Client: My minibinder covers the central strands of dTMP kinase and the helices and loops around them.

Target: MATAAVHLLQLHMYNERSTGIGQLISSYLEKKLDLQDNAVHLLFTANRWELQPKMIKLLEAGVTLVVDRYSFSGVAFSSAKNGVDLQWCKQPEVGLPKPDLVMYLNIPSSVAATRGQFGEERYEKEEFQKKVANVYEVLKEDNWKELDANKSVEDLQREIFNITTSVVDESGLVSSESIGKLWTEQD

Starting binder: MERRRLIVVTSNDPSLAVDDVEPVDPETGRPRIRVEFREDAPPEPPLKIFGILPDGRVTTVSN

The predicted pose of the binder on its target:
Amino acid sequence: MATAAVHLLQLHMYNERSTGIGQLISSYLEKKLDLQDNAVHLLFTANRWELQPKMIKLLEAGVTLVVDRYSFSGVAFSSAKNGVDLQWCKQPEVGLPKPDLVMYLNIPSSVAATRGQFGEERYEKEEFQKKVANVYEVLKEDNWKELDANKSVEDLQREIFNITTSVVDESGLVSSESIGKLWTEQD
Amino acid sequence: MERRRLIVVTSNDPSLAVDDVEPVDPETGRPRIRVEFREDAPPEPPLKIFGILPDGRVTTVSN
Repeated sequence: MATAAVHLLQLHMYNERSTGIGQLISSYLEKKLDLQDNAVHLLFTANRWELQPKMIKLLEAGVTLVVDRYSFSGVAFSSAKNGVDLQWCKQPEVGLPKPDLVMYLNIPSSVAATRGQFGEERYEKEEFQKKVANVYEVLKEDNWKELDANKSVEDLQREIFNITTSVVDESGLVSSESIGKLWTEQD
Repeated sequence: MERRRLIVVTSNDPSLAVDDVEPVDPETGRPRIRVEFREDAPPEPPLKIFGILPDGRVTTVSN
């Protein structure tokens, strides 16, 4: 058990470098690669799937995983773009490991639009951000905890610490459940 | 009691991302997680995953 978990950890430390898919994502983010919006979404989804076997093995070995953004951000930001359909974005994510907890850090669209930029482009950014927020509202499920993130990072970090502590205490420390699968139970 | 947990932190703020994760009380058997943020992340960064071992050590699972 402990030896196997340590071995898996060592492999991830050396294998977490960008893959071929990760390299394409980096090129896209650096604006060295121009991709059609649907292709971008699928590229990020593929990156999640290539890590899925490692995630499953680590979870089964008792490792807790904390993931930044995941499928929710991918679906929300992709489907907010013109011509990209929400249900289409969700389909390739179906079956990825289902989170036990999603902490959704929510900020008003008008405030999100002012983050780091001001000027004539703000109107277009706010319209986009409203679409993003609307998708997050559609994606919410019972395993979500929504937080008002319109506060200092320090206050936000404190609130998250309290939530994670509370979740552990409420569920006890025993688990008998298999790893859930994202978006497989209905619609 | 071997509890595995998959926790996601997500936001409609395009600049807010998880920067680091650390256990606060790794020796007590009660996992307490401090999540640290950065506010200058690009929209849609590459997938980033942190692993917290049962003994409390932390590693990055992805870049």

Consultant: Every structure and binding effect here is a computed estimate, untested by experiment. Each variant is compared with the reference, the best design so far.

Client: Binder T60, in strand 5, grazes target M13. Does T60->I weaken binding?

Consultant: No, predicted binding is stronger, and this becomes the reference. I60 has no lasting target contact, so the benefit may be indirect, perhaps through isoleucine's preference for strands.

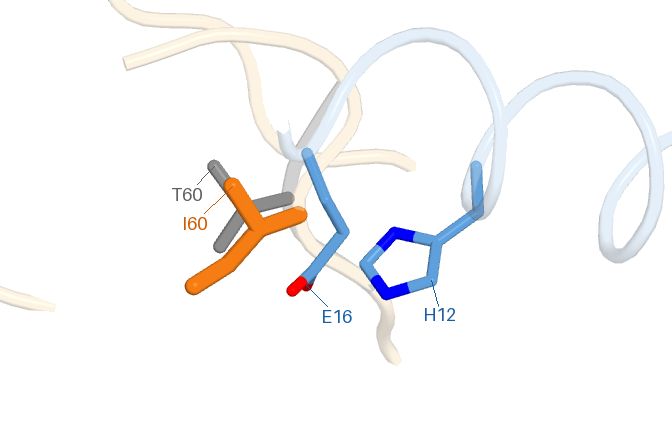
T60->I near target H12 and E16, with the old side chain gray, the new one orange and target residues blue. Each close-up shows one of several predicted models, with close polar atoms joined by dashes; the discussion ignores those that don't recur across predictions.

Client: In the binder's strands, S11 hydrogen-bonds to target L105 and Y136, V35 meets L156 and I160, and F50 pairs with V66. Do S11->F, V35->Y and F50->Y reduce affinity?

Consultant: Yes, predicted affinity falls sharply. Binder F11 reaches target R69 but loses the bond to L105, while Y35 keeps only I160. Crowding is plausible, though no single substitution can be blamed.

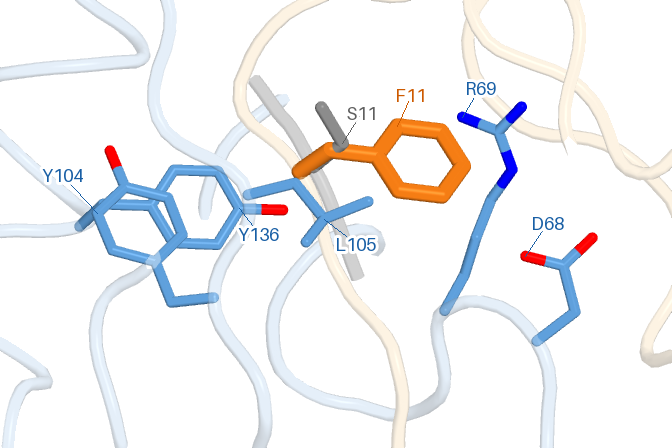
S11->F among target D68, R69, Y104, L105 and Y136.

Client: In the binder's loops, E44 touches target F44 and hydrogen-bonds to G74, P45 rests on R69, and N63 brushes N15. Do E44->K, P45->I and N63->M improve binding?

Consultant: No, modeled binding is worse. Binder K44 and M63 hold no stable contacts, and I45 only skims target S26 and L29. Together they may loosen the loop before strand 4.

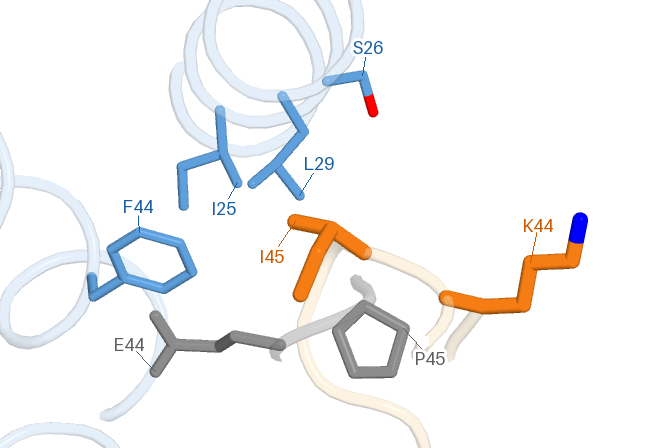
E44->K and P45->I near target S26, L29 and F44, with the old binder overlaid on the new pose.

Client: Binder L47 nestles against target R48, L51 and Y70, while K48 and I52 in strand 4 pair with target D68 and T64. How do L47->K, K48->R and I52->L compare?

Consultant: This variant probably underperforms the reference by far. Backbone pairing survives, but binder K47 leaves leucine's site. Charge may suit that largely hydrophobic patch poorly, although its effect is not isolated.

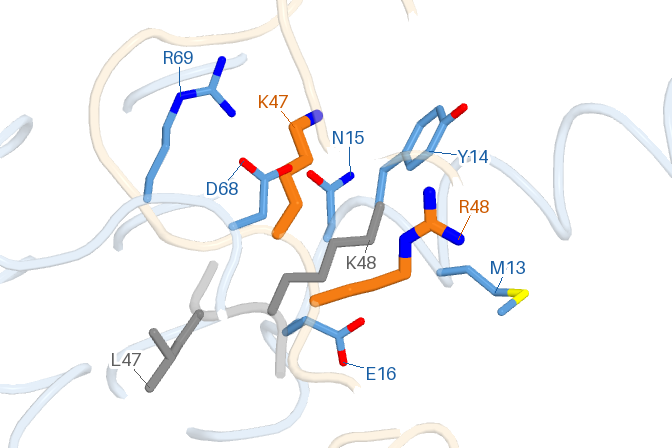
L47->K and K48->R near target M13, D68 and R69, with the old binder overlaid on the new pose.

Client: Binder E2, in the opening loop, grazes target S175. Does E2->D weaken binding?

Consultant: No, predicted binding is essentially unchanged, so the reference stays. D2 hydrogen-bonds to target S175 through its backbone, suggesting side-chain length matters little.

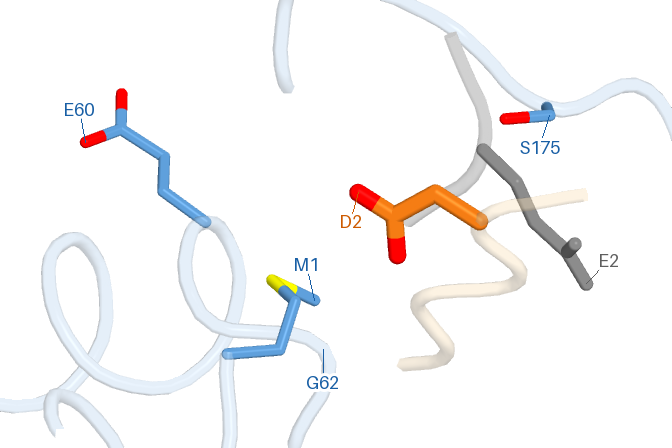
E2->D near target M1, E60, G62 and S175.

Client: Binder loop residue S15 brushes target R115 and G116. Does S15->L reduce affinity?

Consultant: No, computed affinity seems steady, and serine stays. Leucine leans on target R115, but that flexible, charged partner probably offers little hydrophobic burial.

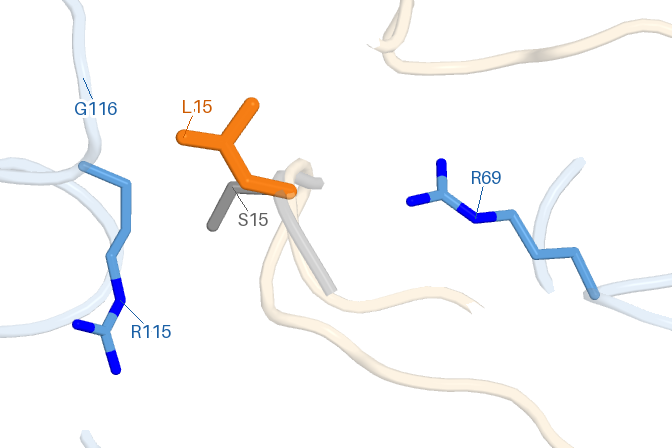
S15->L beside target R69, R115 and G116.

Client: Binder L47, in a loop, contacts target R48, L51 and Y70, and its backbone bonds to N47. Does L47->F improve binding?

Consultant: No, it is predicted to bind worse. The ring keeps target R48 and L51 and adds V67, but loses Y70 and N47. Shape apparently matters alongside hydrophobicity.

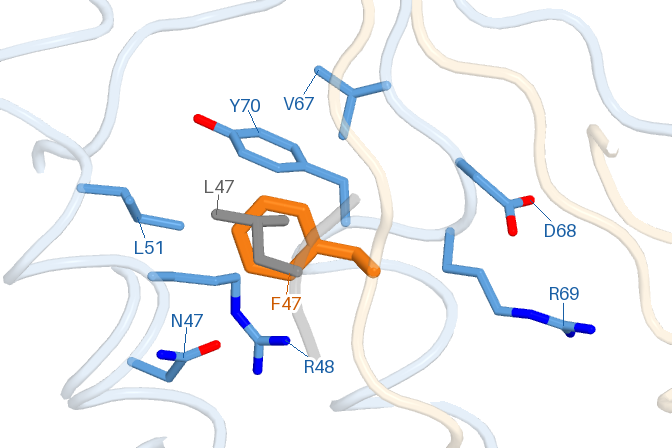
L47->F among target N47, R48, L51, V67 and Y70.

Client: Binder R5, just before strand 1, pairs with target L65 and touches D100. How does R5->L compare?

Consultant: It probably outperforms the reference and is carried forward. Leucine keeps both contacts, adding a backbone bond to target T64 and packing against V168. These may anchor the strand's entrance.

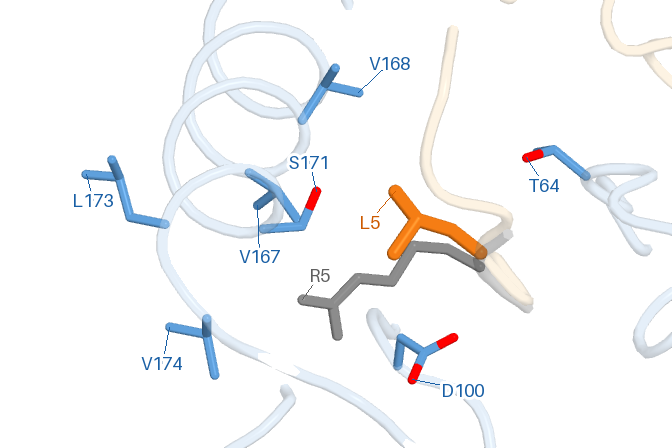
R5->L near target T64, D100 and V168.

Client: Binder D55, in a loop, has no lasting target contact. Does D55->I weaken binding?

Consultant: Yes, predicted binding is much weaker. Isoleucine merely skims target V6, H7 and L8, which hardly explains it. Aspartate may better support the turn between binder strands 4 and 5.

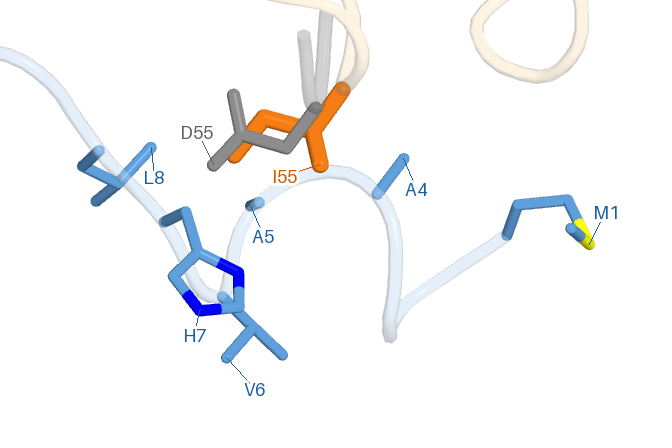
D55->I near target V6, H7 and L8.

Client: Binder V61, in strand 5, rests on target K54 and L58. Does V61->A reduce affinity?

Consultant: Yes, modeled affinity seems to decrease. Alanine contacts target L9 and M13 instead, and is probably too small to fill valine's place against the helix.

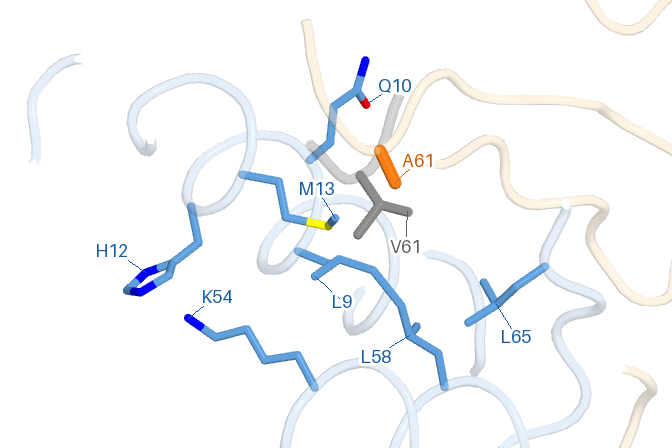
V61->A among target L9, M13, K54 and L58.

Client: Binder L5 touches target D100 and V168, V8 in strand 1 meets Y70, F72 and P99, and L16 in strand 2 grazes R69. Do L5->K, V8->F and L16->F improve binding?

Consultant: Yes, predicted binding goes up, and all three enter the reference. Binder K5 hydrogen-bonds to target S171, G172 and L173, F8 adds target V67, and F16 lies against target R69 and L105. Polar bonds and fuller packing may both help, but their shares are unknown.

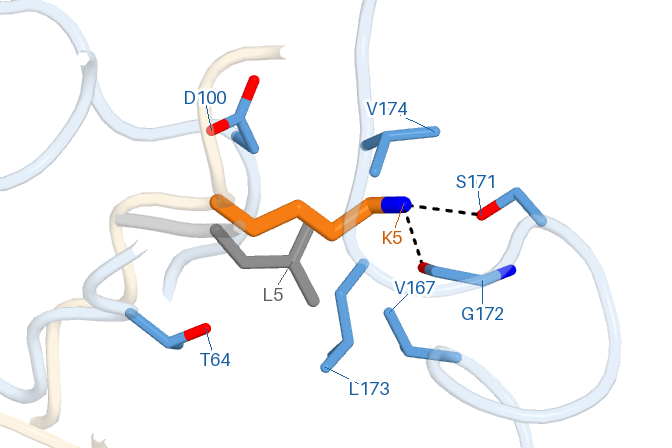
L5->K near target D100, S171, G172 and L173.

Client: Binder R4 pairs with target L59, K5 bonds to S171 through L173, and L6 sits among M55, L59, L65 and P97. How do R4->H, K5->Y and L6->K compare?

Consultant: The variant probably falls far below the reference. Backbone pairing with target L59 and L173 disappears. Binder K6 forms a salt bridge with target D100 but abandons M55, L65 and P97, possibly a poor exchange, though the substitutions are not separated.

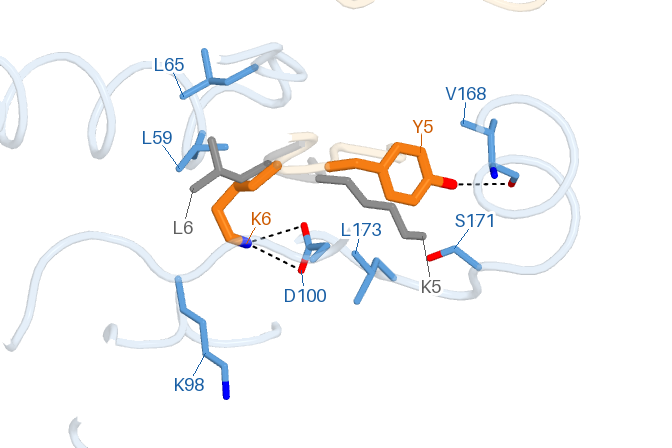
L6->K and K5->Y near target L59, L65, D100 and L173.

Client: Binder V18, in strand 2, touches target D68 and bonds to it through the backbone. Does V18->L weaken binding?

Consultant: Yes, greatly, in the prediction. Both contacts persist, so they offer no explanation. Valine's compact, beta-branched shape may suit this strand better.

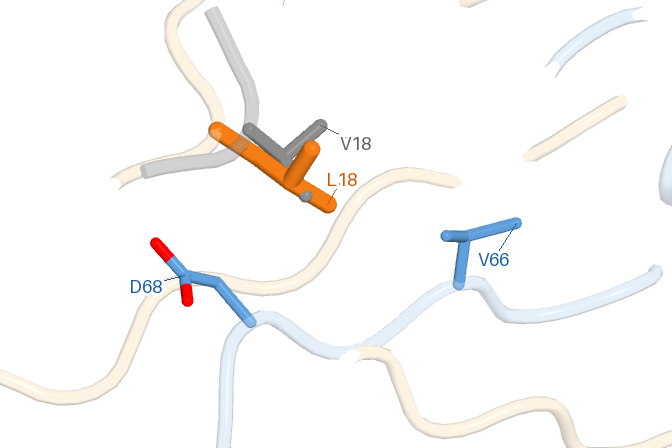
V18->L beside target V66 and D68.

Client: Binder loop residue P43 rests on target F77. Does P43->G reduce affinity?

Consultant: Yes, computed affinity seems lower. Glycine gains a backbone bond to target R69 but loses F77, and probably makes the loop floppier.

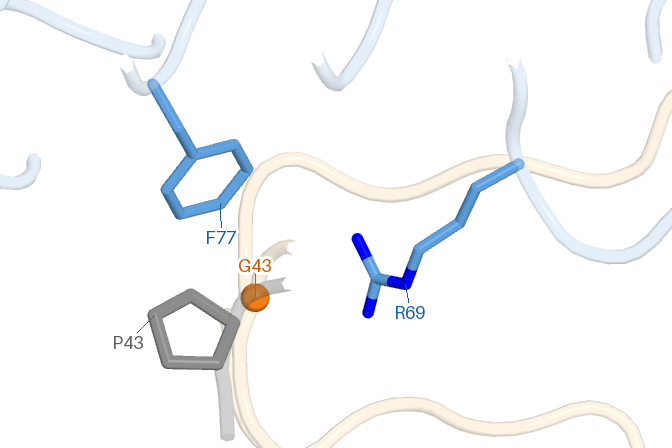
P43->G beside target R69 and F77.

Client: Binder R4 spans target G62 through T64, L173 and V174, P31 brushes F161 and T164, and K48 pairs with D68. Do R4->E, P31->A and K48->M improve binding?

Consultant: No, predicted binding is far worse. Binder E4 hydrogen-bonds to target T64 but loses L173 and V174, while the other two keep their contacts. Releasing the target's tail may contribute, as might losing proline's rigidity.

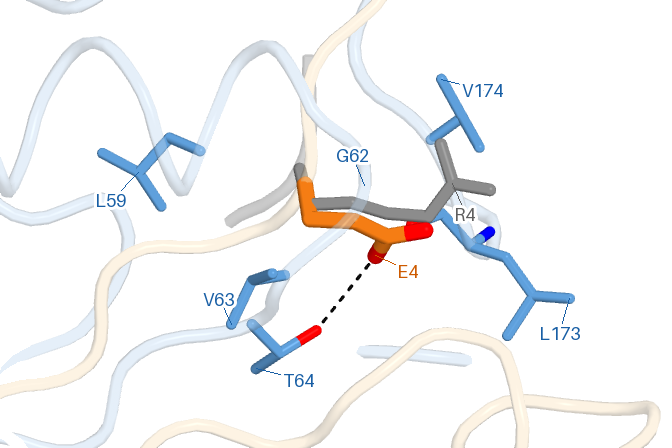
R4->E near target L59, T64, L173 and V174.

Client: Binder I33, in strand 3, lies against target V66 and T164. How does I33->L compare?

Consultant: It probably underperforms the reference by a wide margin. Leucine keeps target V66 but loses T164, suggesting that the position of the branch governs the fit.

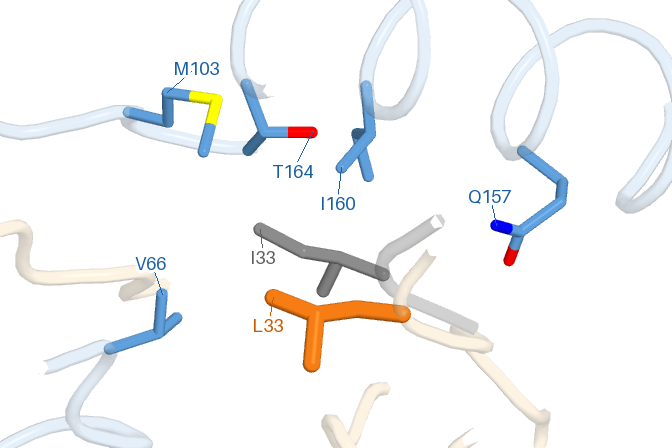
I33->L among target V66, Q157, I160 and T164.

Client: Binder M1 touches the target's M1, A61 and G62. Does M1->T weaken binding?

Consultant: No, expected binding is about the same, and methionine stays. Threonine only grazes target S175 and S176, so the original terminal contacts seem dispensable.

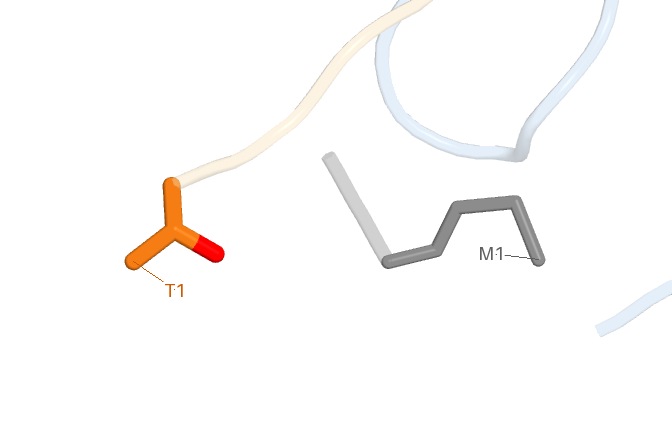
M1->T with the old binder overlaid on the new pose and no target residue close enough to draw.

Client: Which design is best overall?

Consultant: The one carrying R5->K, V8->F, L16->F and T60->I. It is predicted to bind far better than the start, with a confidently modeled interface.

Final binder: MERRKLIFVTSNDPSFAVDDVEPVDPETGRPRIRVEFREDAPPEPPLKIFGILPDGRVTIVSN

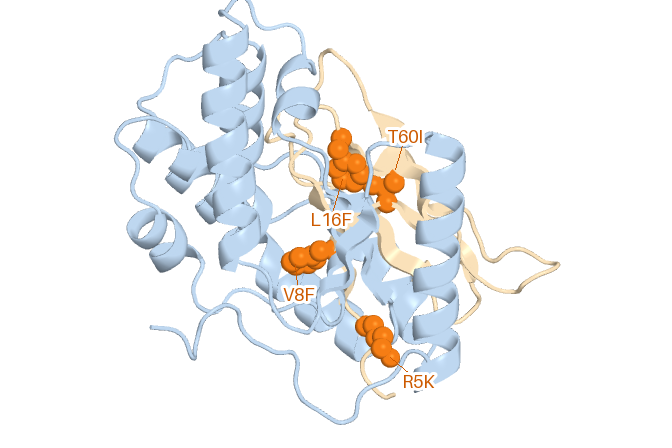
The final complex, with the target pale blue, the binder pale orange and side chains that differ from the start as orange spheres.

Client: What does this target want from a binder?

Consultant: The predictions favor backbone pairing, with binder residues 5 to 10 running between target L65 to R69 and D100 to L105, and strand 4 following target T64 to D68.

Around that framework they favor well-fitted hydrophobic side chains on the binder: leucine at 47, beta-branched residues at 18 and 33, and valine at 61. Proline at 43, aspartate at 55 and isoleucine at 60 may support its shape. Combined substitutions suggest, less firmly, arginine at 4 and lysine at 5 against the target's tail, leucine at 6, phenylalanine at 8 and 16, and hydrogen-bonding serine at 11 and glutamate at 44.

Binder positions 1, 2 and 15 appear tolerant. Elsewhere, the predictions argue against charge in hydrophobic sites, extra bulk at 18 or 47, trimming 43 or 61, and treating valine, isoleucine and leucine as interchangeable.